The target is an SDR family NAD(P)-dependent oxidoreductase from Halieaceae.

Target sequence: MLKDRCDVTSDEDLERVLAVNVVGINAINRTLLPQMPRGSSVLYVGSTLSEKAVAGAFSYVVSKHAQLGMMRATCQDLMGRGIHTALICPGFTDTTMLRQHVGNDESVLADLGAMNSFGRLVAPDEIADLILWAINTRWSTAPCSMAI

Starting binder sequence: MLFMDLYRNGRYYELEIDQARENGRIRIRIKVKEYDEDGEEEEDEYEVRSFDELDDLLRRVMQ

Folding the sequences together gives this model.
Amino acid sequence: MLKDRCDVTSDEDLERVLAVNVVGINAINRTLLPQMPRGSSVLYVGSTLSEKAVAGAFSYVVSKHAQLGMMRATCQDLMGRGIHTALICPGFTDTTMLRQHVGNDESVLADLGAMNSFGRLVAPDEIADLILWAINTRWSTAPCSMAI
Amino acid sequence: MLFMDLYRNGRYYELEIDQARENGRIRIRIKVKEYDEDGEEEEDEYEVRSFDELDDLLRRVMQ
């Protein structure tokens, strides 16, 4: 069972997730965007949880929704600079990070996989393929994509 | 995680930047893939512990 719930999440834990997933992204933008010429791309890797939610992932869901807002704001602020901005929204992906988050609970993993369109966890290679596709089609890339 | 690509000084770079927390401290991993004029790639991976260090690193690597 996922354990990060709205009524027990400490301020400290919420702040730690936001510091990495939100404030950290802001700092990277501030460092790199001034150096990026026309034709460059910035692809944010978010989650289906940028627009959806699951129980027990309160801070993570909040941080991923914030990343969607950051991408949209960044896109507006970069208007006219010829920099492609997009958010890649993978479904639940079979990674060490995910397994650690859910404590390797196989029933939780199966439930998360069932929420994906293909009824299974996404393979990491599928995310890599989506990133390559987004780079190669930068003129037509939508702001948000979901990997299967 | 952030993925970026850009051209600088005739070279094409792909950056993969991932952040994590380890023992309450921020860790930033950066994978830099550089393509030369012949299209051959070279990949290096770095780790820094602050955004000031990230800035210094990127200025050095992409000169």

All structures and binding effects here are computed rather than measured, and the predictions may be mistaken.

## Mutant 1: M62V

The starting binder is the first reference, the design a mutant must beat. Its helix residue Met62 only grazes target Leu32. Is M62V worth making?

Not for binding, as no real change is expected. Val62 keeps no steady contact with the target, which suggests that methionine's light touch contributes little. The reference stays.

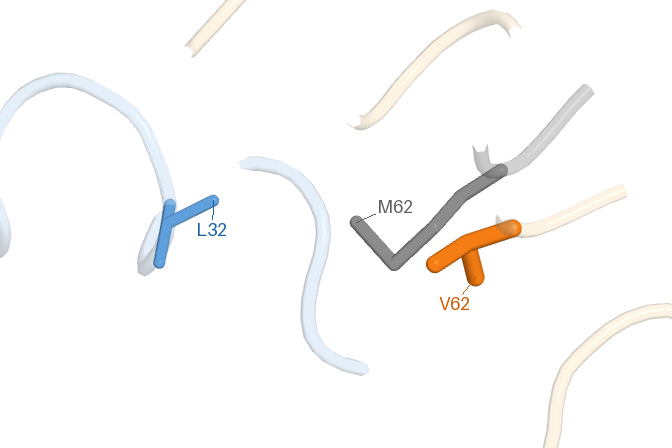
M62V beside target Leu32, with the old side chain in gray, the new one in orange and target residues in blue. The close-ups each come from a single predicted structure, whose polar contacts are dashed; only those that persist from model to model count as bonds in the text.

## Mutant 2: F3M

Phe3, in the binder's first strand, forms a backbone hydrogen bond with target Leu43 and packs against Leu43, Ile131 and Ile135. Does F3M leave binding unchanged?

No, predicted binding goes down, and the mutant has no reliable placement on the target. Methionine is hydrophobic too, but its flexible chain probably cannot cover this patch as a broad, rigid ring does. Phe3 is kept.

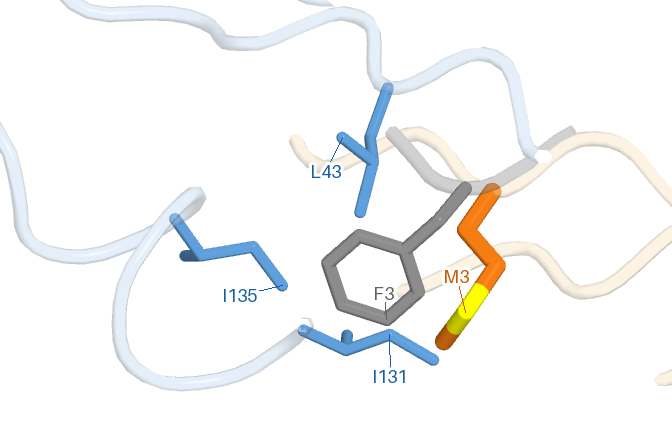
F3M with target Leu43, Ile131 and Ile135.

## Mutant 3: M4Q

The binder's next strand residue, Met4, lies against target Leu32, Met36 and Val42. Suppose M4Q were introduced. What would happen to binding?

It is predicted to weaken, and the binder's position becomes uncertain. Glutamine has a similar length, but its amide would likely give up water without finding good partners among these nonpolar side chains. The replacement is dropped.

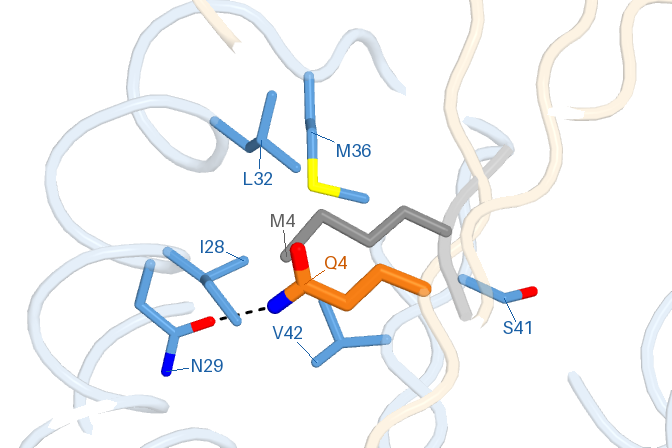
M4Q among target residues including Leu32, Met36 and Val42.

## Mutant 4: Y12K

Tyr12, in the binder's second strand, just brushes target Ile135. Would Y12K be worthwhile?

Probably not; binding is predicted to fall, with no dependable model of the complex. Such a faint original contact does not explain the loss. The reference is unchanged.

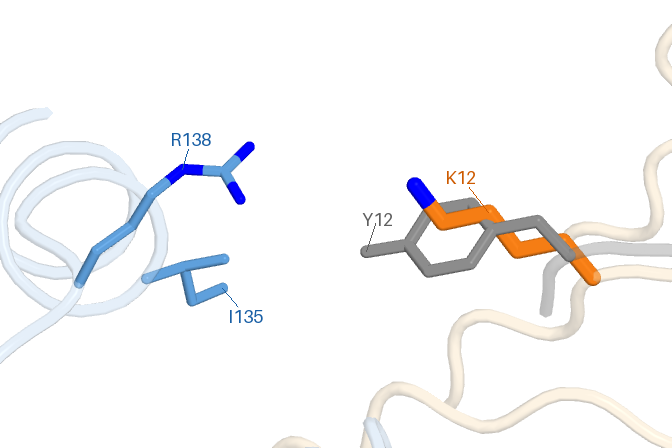
Y12K near target Ile135 and Arg138.

## Mutant 5: F3H

F3H puts a different ring where binder Phe3 meets target Leu43, Ile131 and Ile135. Does binding stay the same?

No, computed binding drops, and no convincing arrangement emerges. Histidine is smaller and more polar than phenylalanine. Together with F3M, this suggests that the site wants a side chain both broad and hydrophobic, so Phe3 remains.

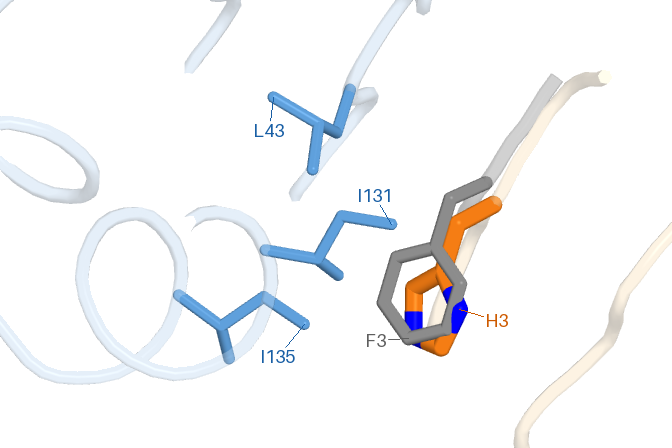
F3H against target Leu43, Ile131 and Ile135.

## Mutant 6: L2A

Leu2, in the binder's first strand, sits against target helix residues Ile25 and Ile28 and strand residue Tyr44. What would L2A do to binding?

It would be expected to weaken it, and the model cannot place the mutant with confidence. A methyl group is probably too short to fill the space between the target's helix and strand. Leucine stays.

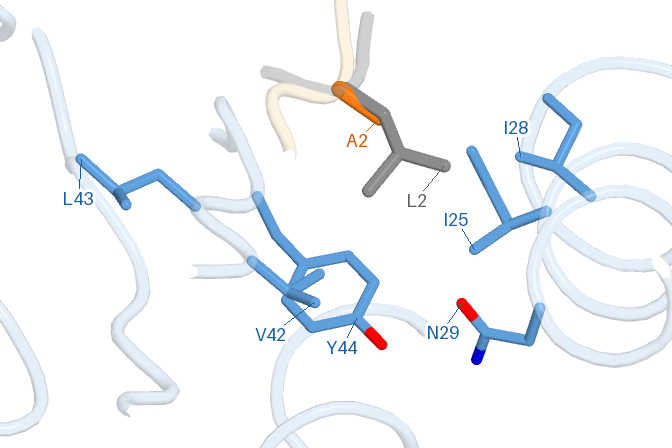
L2A laid onto the earlier design's pose, near target Ile25, Ile28 and Tyr44.

## Mutant 7: F3L and L54D

Binder Phe3 rests on target Leu43, Ile131 and Ile135, while Leu54, in the binder's helix, lightly touches target Ile28. Are F3L and L54D worth making together?

Probably not; a large fall in binding is predicted, and the docking is unresolved. Leucine offers less surface than the ring, and aspartate brings a charge next to a hydrophobic residue, possibly upsetting the binder's own packing too. Either could be responsible, and neither is kept.

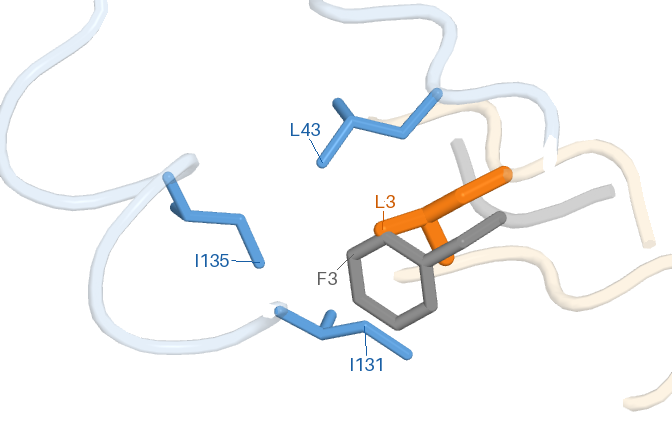
F3L laid onto the earlier design's pose, with target Leu43, Ile131 and Ile135.

## Mutant 8: L58I

Leu58, in the binder's helix, presses on target Leu32. Is binding unaffected by its isomer, L58I?

No, predicted binding goes up. Ile58 still meets Leu32, but its neighbors adjust. Binder Ile17 now reaches Leu32, Leu54 packs against target Thr31, and Asp55 hydrogen-bonds to target Gln35. Binder Leu15, Gln19 and Arg21 lose their packing on target Leu32, Val20 and Arg16, respectively.

Branching closer to the backbone may seat the binder's helix better, and less contact between two positive arginines may also help. This mutant becomes the reference.

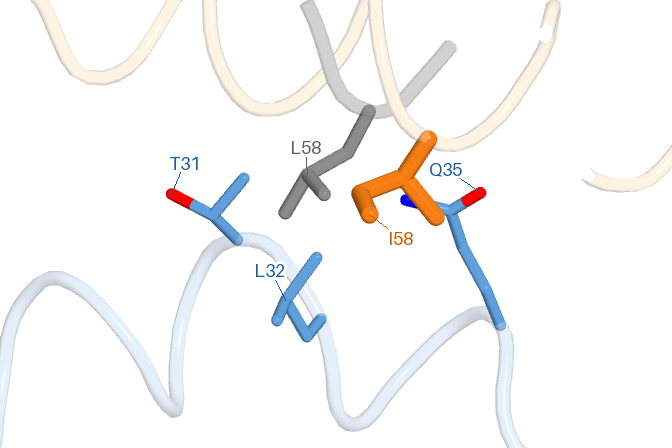
L58I with target Thr31, Leu32 and Gln35.

## Mutant 9: F51L

In the new reference, binder helix residue Phe51 covers target Ala27 and Ile28. Suppose F51L were introduced. How would binding respond?

Little change is predicted. Leu51 keeps the Ala27 contact but loses Ile28, and binder Ile17 slips off target Leu32. A ring appears less important here than at position 3. With no gain, Phe51 is retained.

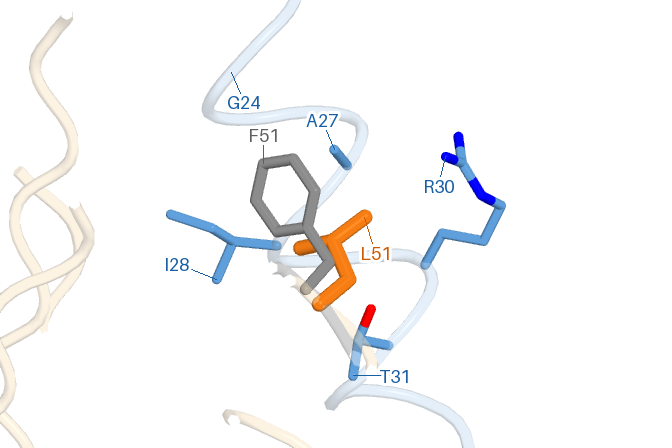
F51L beside target residues including Ala27 and Ile28.

## Mutant 10: A20V

Ala20, in the binder's second strand, makes only glancing contact with target Val20. Is A20V worth it?

Probably not; the prediction is for weaker binding. The binder's new valine has no lasting target contact, so its extra hydrophobic bulk seems to buy nothing, though the contacts do not show why it hurts. It is not carried forward.

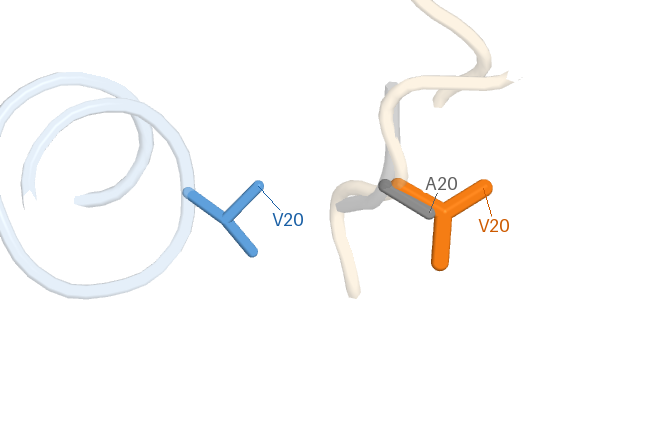
The binder's A20V next to target Val20.

## Mutant 11: E14I and A20S

In the binder's second strand, Glu14 skims target Leu132 and Ala20 skims target Val20. Do E14I and A20S together leave binding unchanged?

No, modelled binding rises. Ile14 lightly touches target Leu132 and Ile135, while Ser20 still just reaches Val20. Binder Phe3 trades its contact with Ile135 for one with target Val45.

Isoleucine plausibly suits this nonpolar surface better than a carboxylate, but the new contacts are faint and neither replacement is tested alone, so the credit cannot be assigned. Both enter the reference.

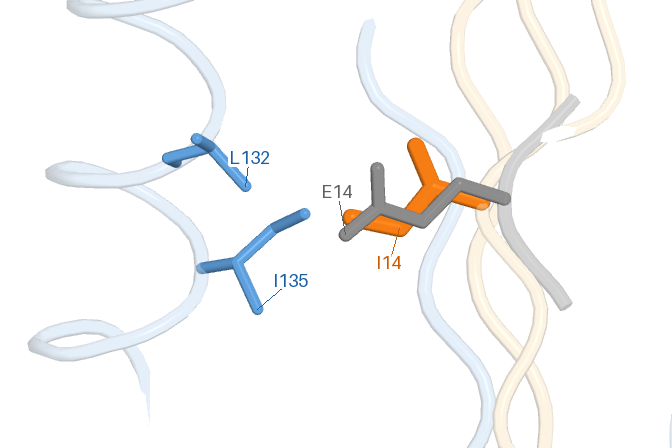
E14I with target Leu132 and Ile135.

## Mutant 12: F3K and I17M

Binder Phe3 now packs against target Leu43, Val45 and Ile131, and Ile17, in the second strand, against target Ile28 and Leu32. What would follow from F3K with I17M?

Binding is predicted to weaken greatly, and the binder adopts a different pose. Lys3 contacts target Cys89 and forms a salt bridge with target Glu51, while Met17 meets target Leu130 and Trp133. A charge probably fits poorly in the original hydrophobic site, although this pair cannot separate the two effects. Both are discarded.

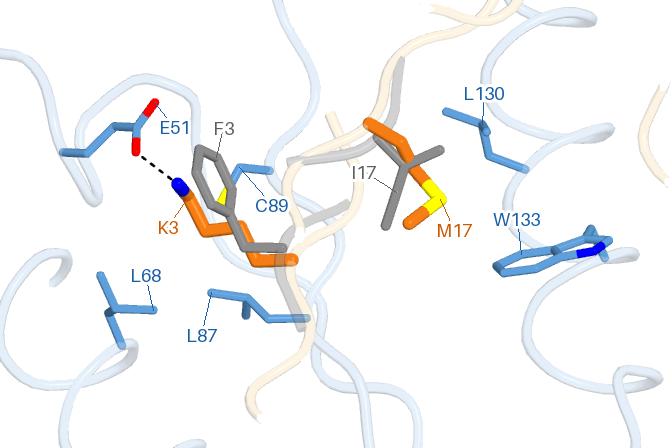
F3K and I17M with the old binder laid onto the new pose, near target Glu51, Cys89, Leu130 and Trp133.

## Mutant 13: F3T

F3T puts a small, branched residue where binder Phe3 touches target Leu43, Val45 and Ile131. Is it worth making?

Probably not; computed binding falls steeply, and no trustworthy placement is found. Threonine generally suits strands, but it is short and partly polar, and would likely leave much of the patch uncovered. Phe3 stays.

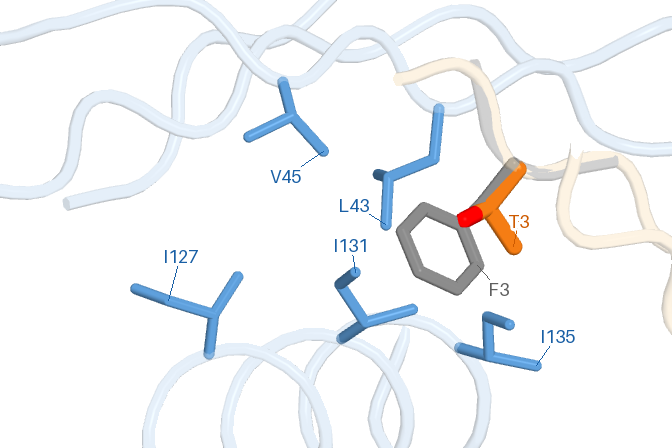
F3T among target residues including Leu43, Val45 and Ile131.

## Mutant 14: L2K

Binder Leu2 fits against target Ile25, Ile28 and Tyr44. Does binding hold steady with L2K?

No, it is predicted to drop sharply, and the binder's location is left in doubt. Lysine has the reach that alanine lacks, but burying its charged tip among these residues is probably costly. The reference keeps Leu2.

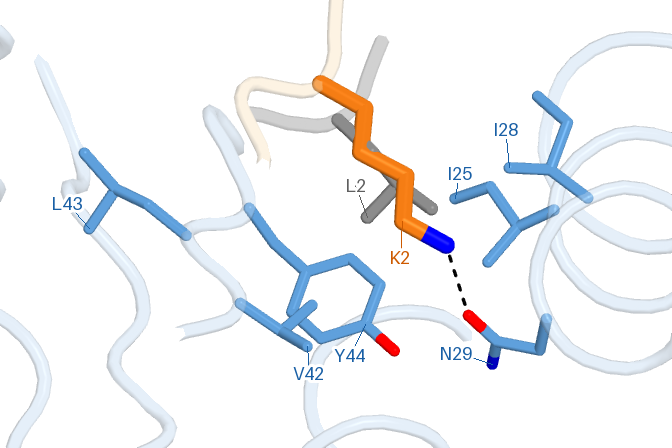
L2K facing target residues including Ile25, Ile28 and Tyr44.

## Mutant 15: Y12K and F51E

Binder Tyr12 grazes target Ile135, and binder Phe51 lies on target Ala27 and Ile28. Suppose Y12K and F51E were introduced together. What would binding do?

It is expected to change very little. Lys12 hydrogen-bonds to target Asn136, and the binder's Glu51 keeps Ala27 while forming a salt bridge with target Arg30. Binder Asp5 and Arg21 gain packing on target Ser41 and Ala19, respectively, and Phe3 loses its packing on Leu43.

The new polar contacts may offset the lost packing. Y12K alone lowers predicted binding in the starting design, but the reference has since changed, so a rescue by F51E is unproven. Neither is adopted.

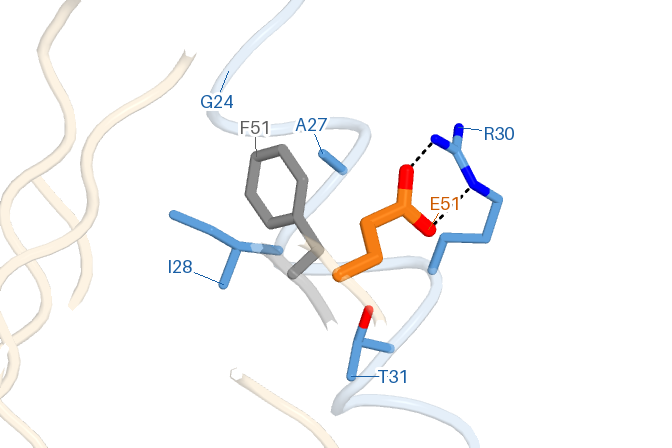
F51E near target Ala27, Ile28 and Arg30.

## Mutant 16: I17M

Binder Ile17 contacts target Ile28 and Leu32. Is I17M worthwhile on its own?

Probably not; binding is predicted to decline. Met17 touches the same two residues, so the difference may lie in shape: isoleucine is stiffer and favors strands. The milder loss than in mutant 12 also suggests that F3K adds considerable damage there. Ile17 is retained.

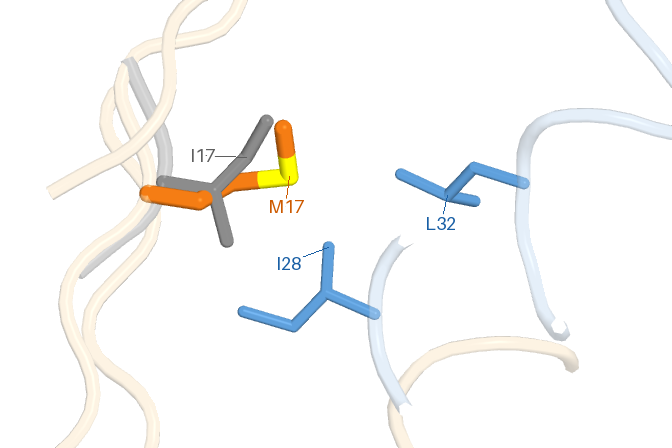
I17M against target Ile28 and Leu32.

## Mutant 17: L2N

L2N puts a side chain of similar shape where binder Leu2 meets target Ile25, Ile28 and Tyr44. Is binding unchanged?

No, a large decrease is predicted, with no well-defined complex. Asparagine branches like leucine but ends in a polar amide. Taken with L2A and L2K, this suggests that the site needs both bulk and hydrophobicity. Leu2 remains.

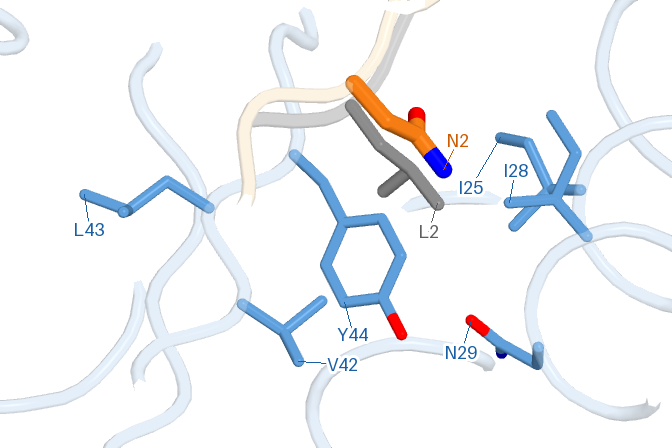
L2N with target residues including Ile25, Ile28 and Tyr44.

## Mutant 18: Q19N

In the reference, Gln19 of the binder's second strand only brushes target Ala19, Val20, Gly24 and Ile28. Suppose Q19N shortened it by one carbon. What would happen to binding?

It is predicted to improve. Asn19 hydrogen-bonds to the backbone of target Val20 and packs against Val20 and Gly24. Binder Met4 also gains contact with target Asn29, while Phe3 loses its packing on Leu43.

Glycine leaves the target's helix backbone accessible here, and the shorter, less flexible amide probably settles against it more readily. This mutant is the new reference.

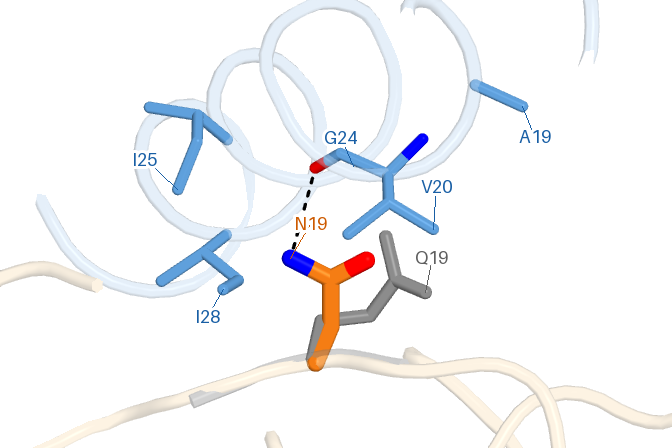
Q19N beside target residues including Val20 and Gly24.

## Mutant 19: M1Y and R8S

Met1, at the binder's tip, packs against target Val45 and shares a backbone hydrogen bond with it. Arg8, in the first strand, hydrogen-bonds to the backbone of target Gln35. Are M1Y and R8S worth making?

Probably not; predicted binding falls a long way, and the mutant cannot be positioned reliably. Tyrosine may crowd the strand pairing, and serine is likely too short to reach Gln35, but their separate effects are unknown. Neither is kept.

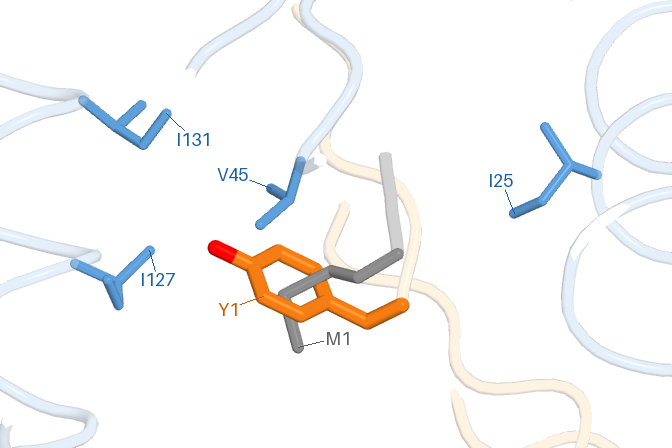
M1Y laid onto the earlier design's pose, near target Ile25, Val45, Ile127 and Ile131.

## What this target wants

The best design is mutant 18, which carries E14I, Q19N, A20S and L58I. It has a confidently modelled interface and is predicted to bind far better than the start.

Final binder sequence: MLFMDLYRNGRYYILEIDNSRENGRIRIRIKVKEYDEDGEEEEDEYEVRSFDELDDLIRRVMQ

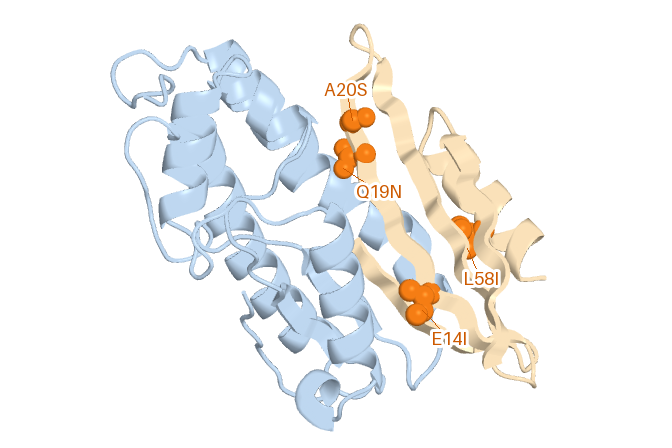
The whole final complex, with the target in pale blue, the binder in pale orange and the side chains that differ from the start as orange spheres.

The predictions favor a binder strand that pairs with the target's own, through backbone hydrogen bonds from Met1, Phe3 and Asp5 to target Val45, Leu43 and Ser41. Sizeable hydrophobic side chains appear to anchor it: Leu2 against target Ile25, Ile28 and Tyr44, the ring of Phe3 against Val45 and Ile131, and Met4 against Leu32, Met36 and Val42.

Along the target helix bearing Ile28 and Leu32, they favor isoleucine at binder positions 17 and 58, accompanied by Leu54, and the short amide of Asn19 near target Val20 and Gly24. Binder Arg8 and Asp55 supply hydrogen bonds to target Gln35. Ile14 and Ser20 are supported only as a pair, while positions 51 and 62 look more tolerant.

The predictions argue against small, polar or charged residues at binder positions 2 and 3, a polar amide at 4, flexible methionine at 3 or 17, and valine at 20.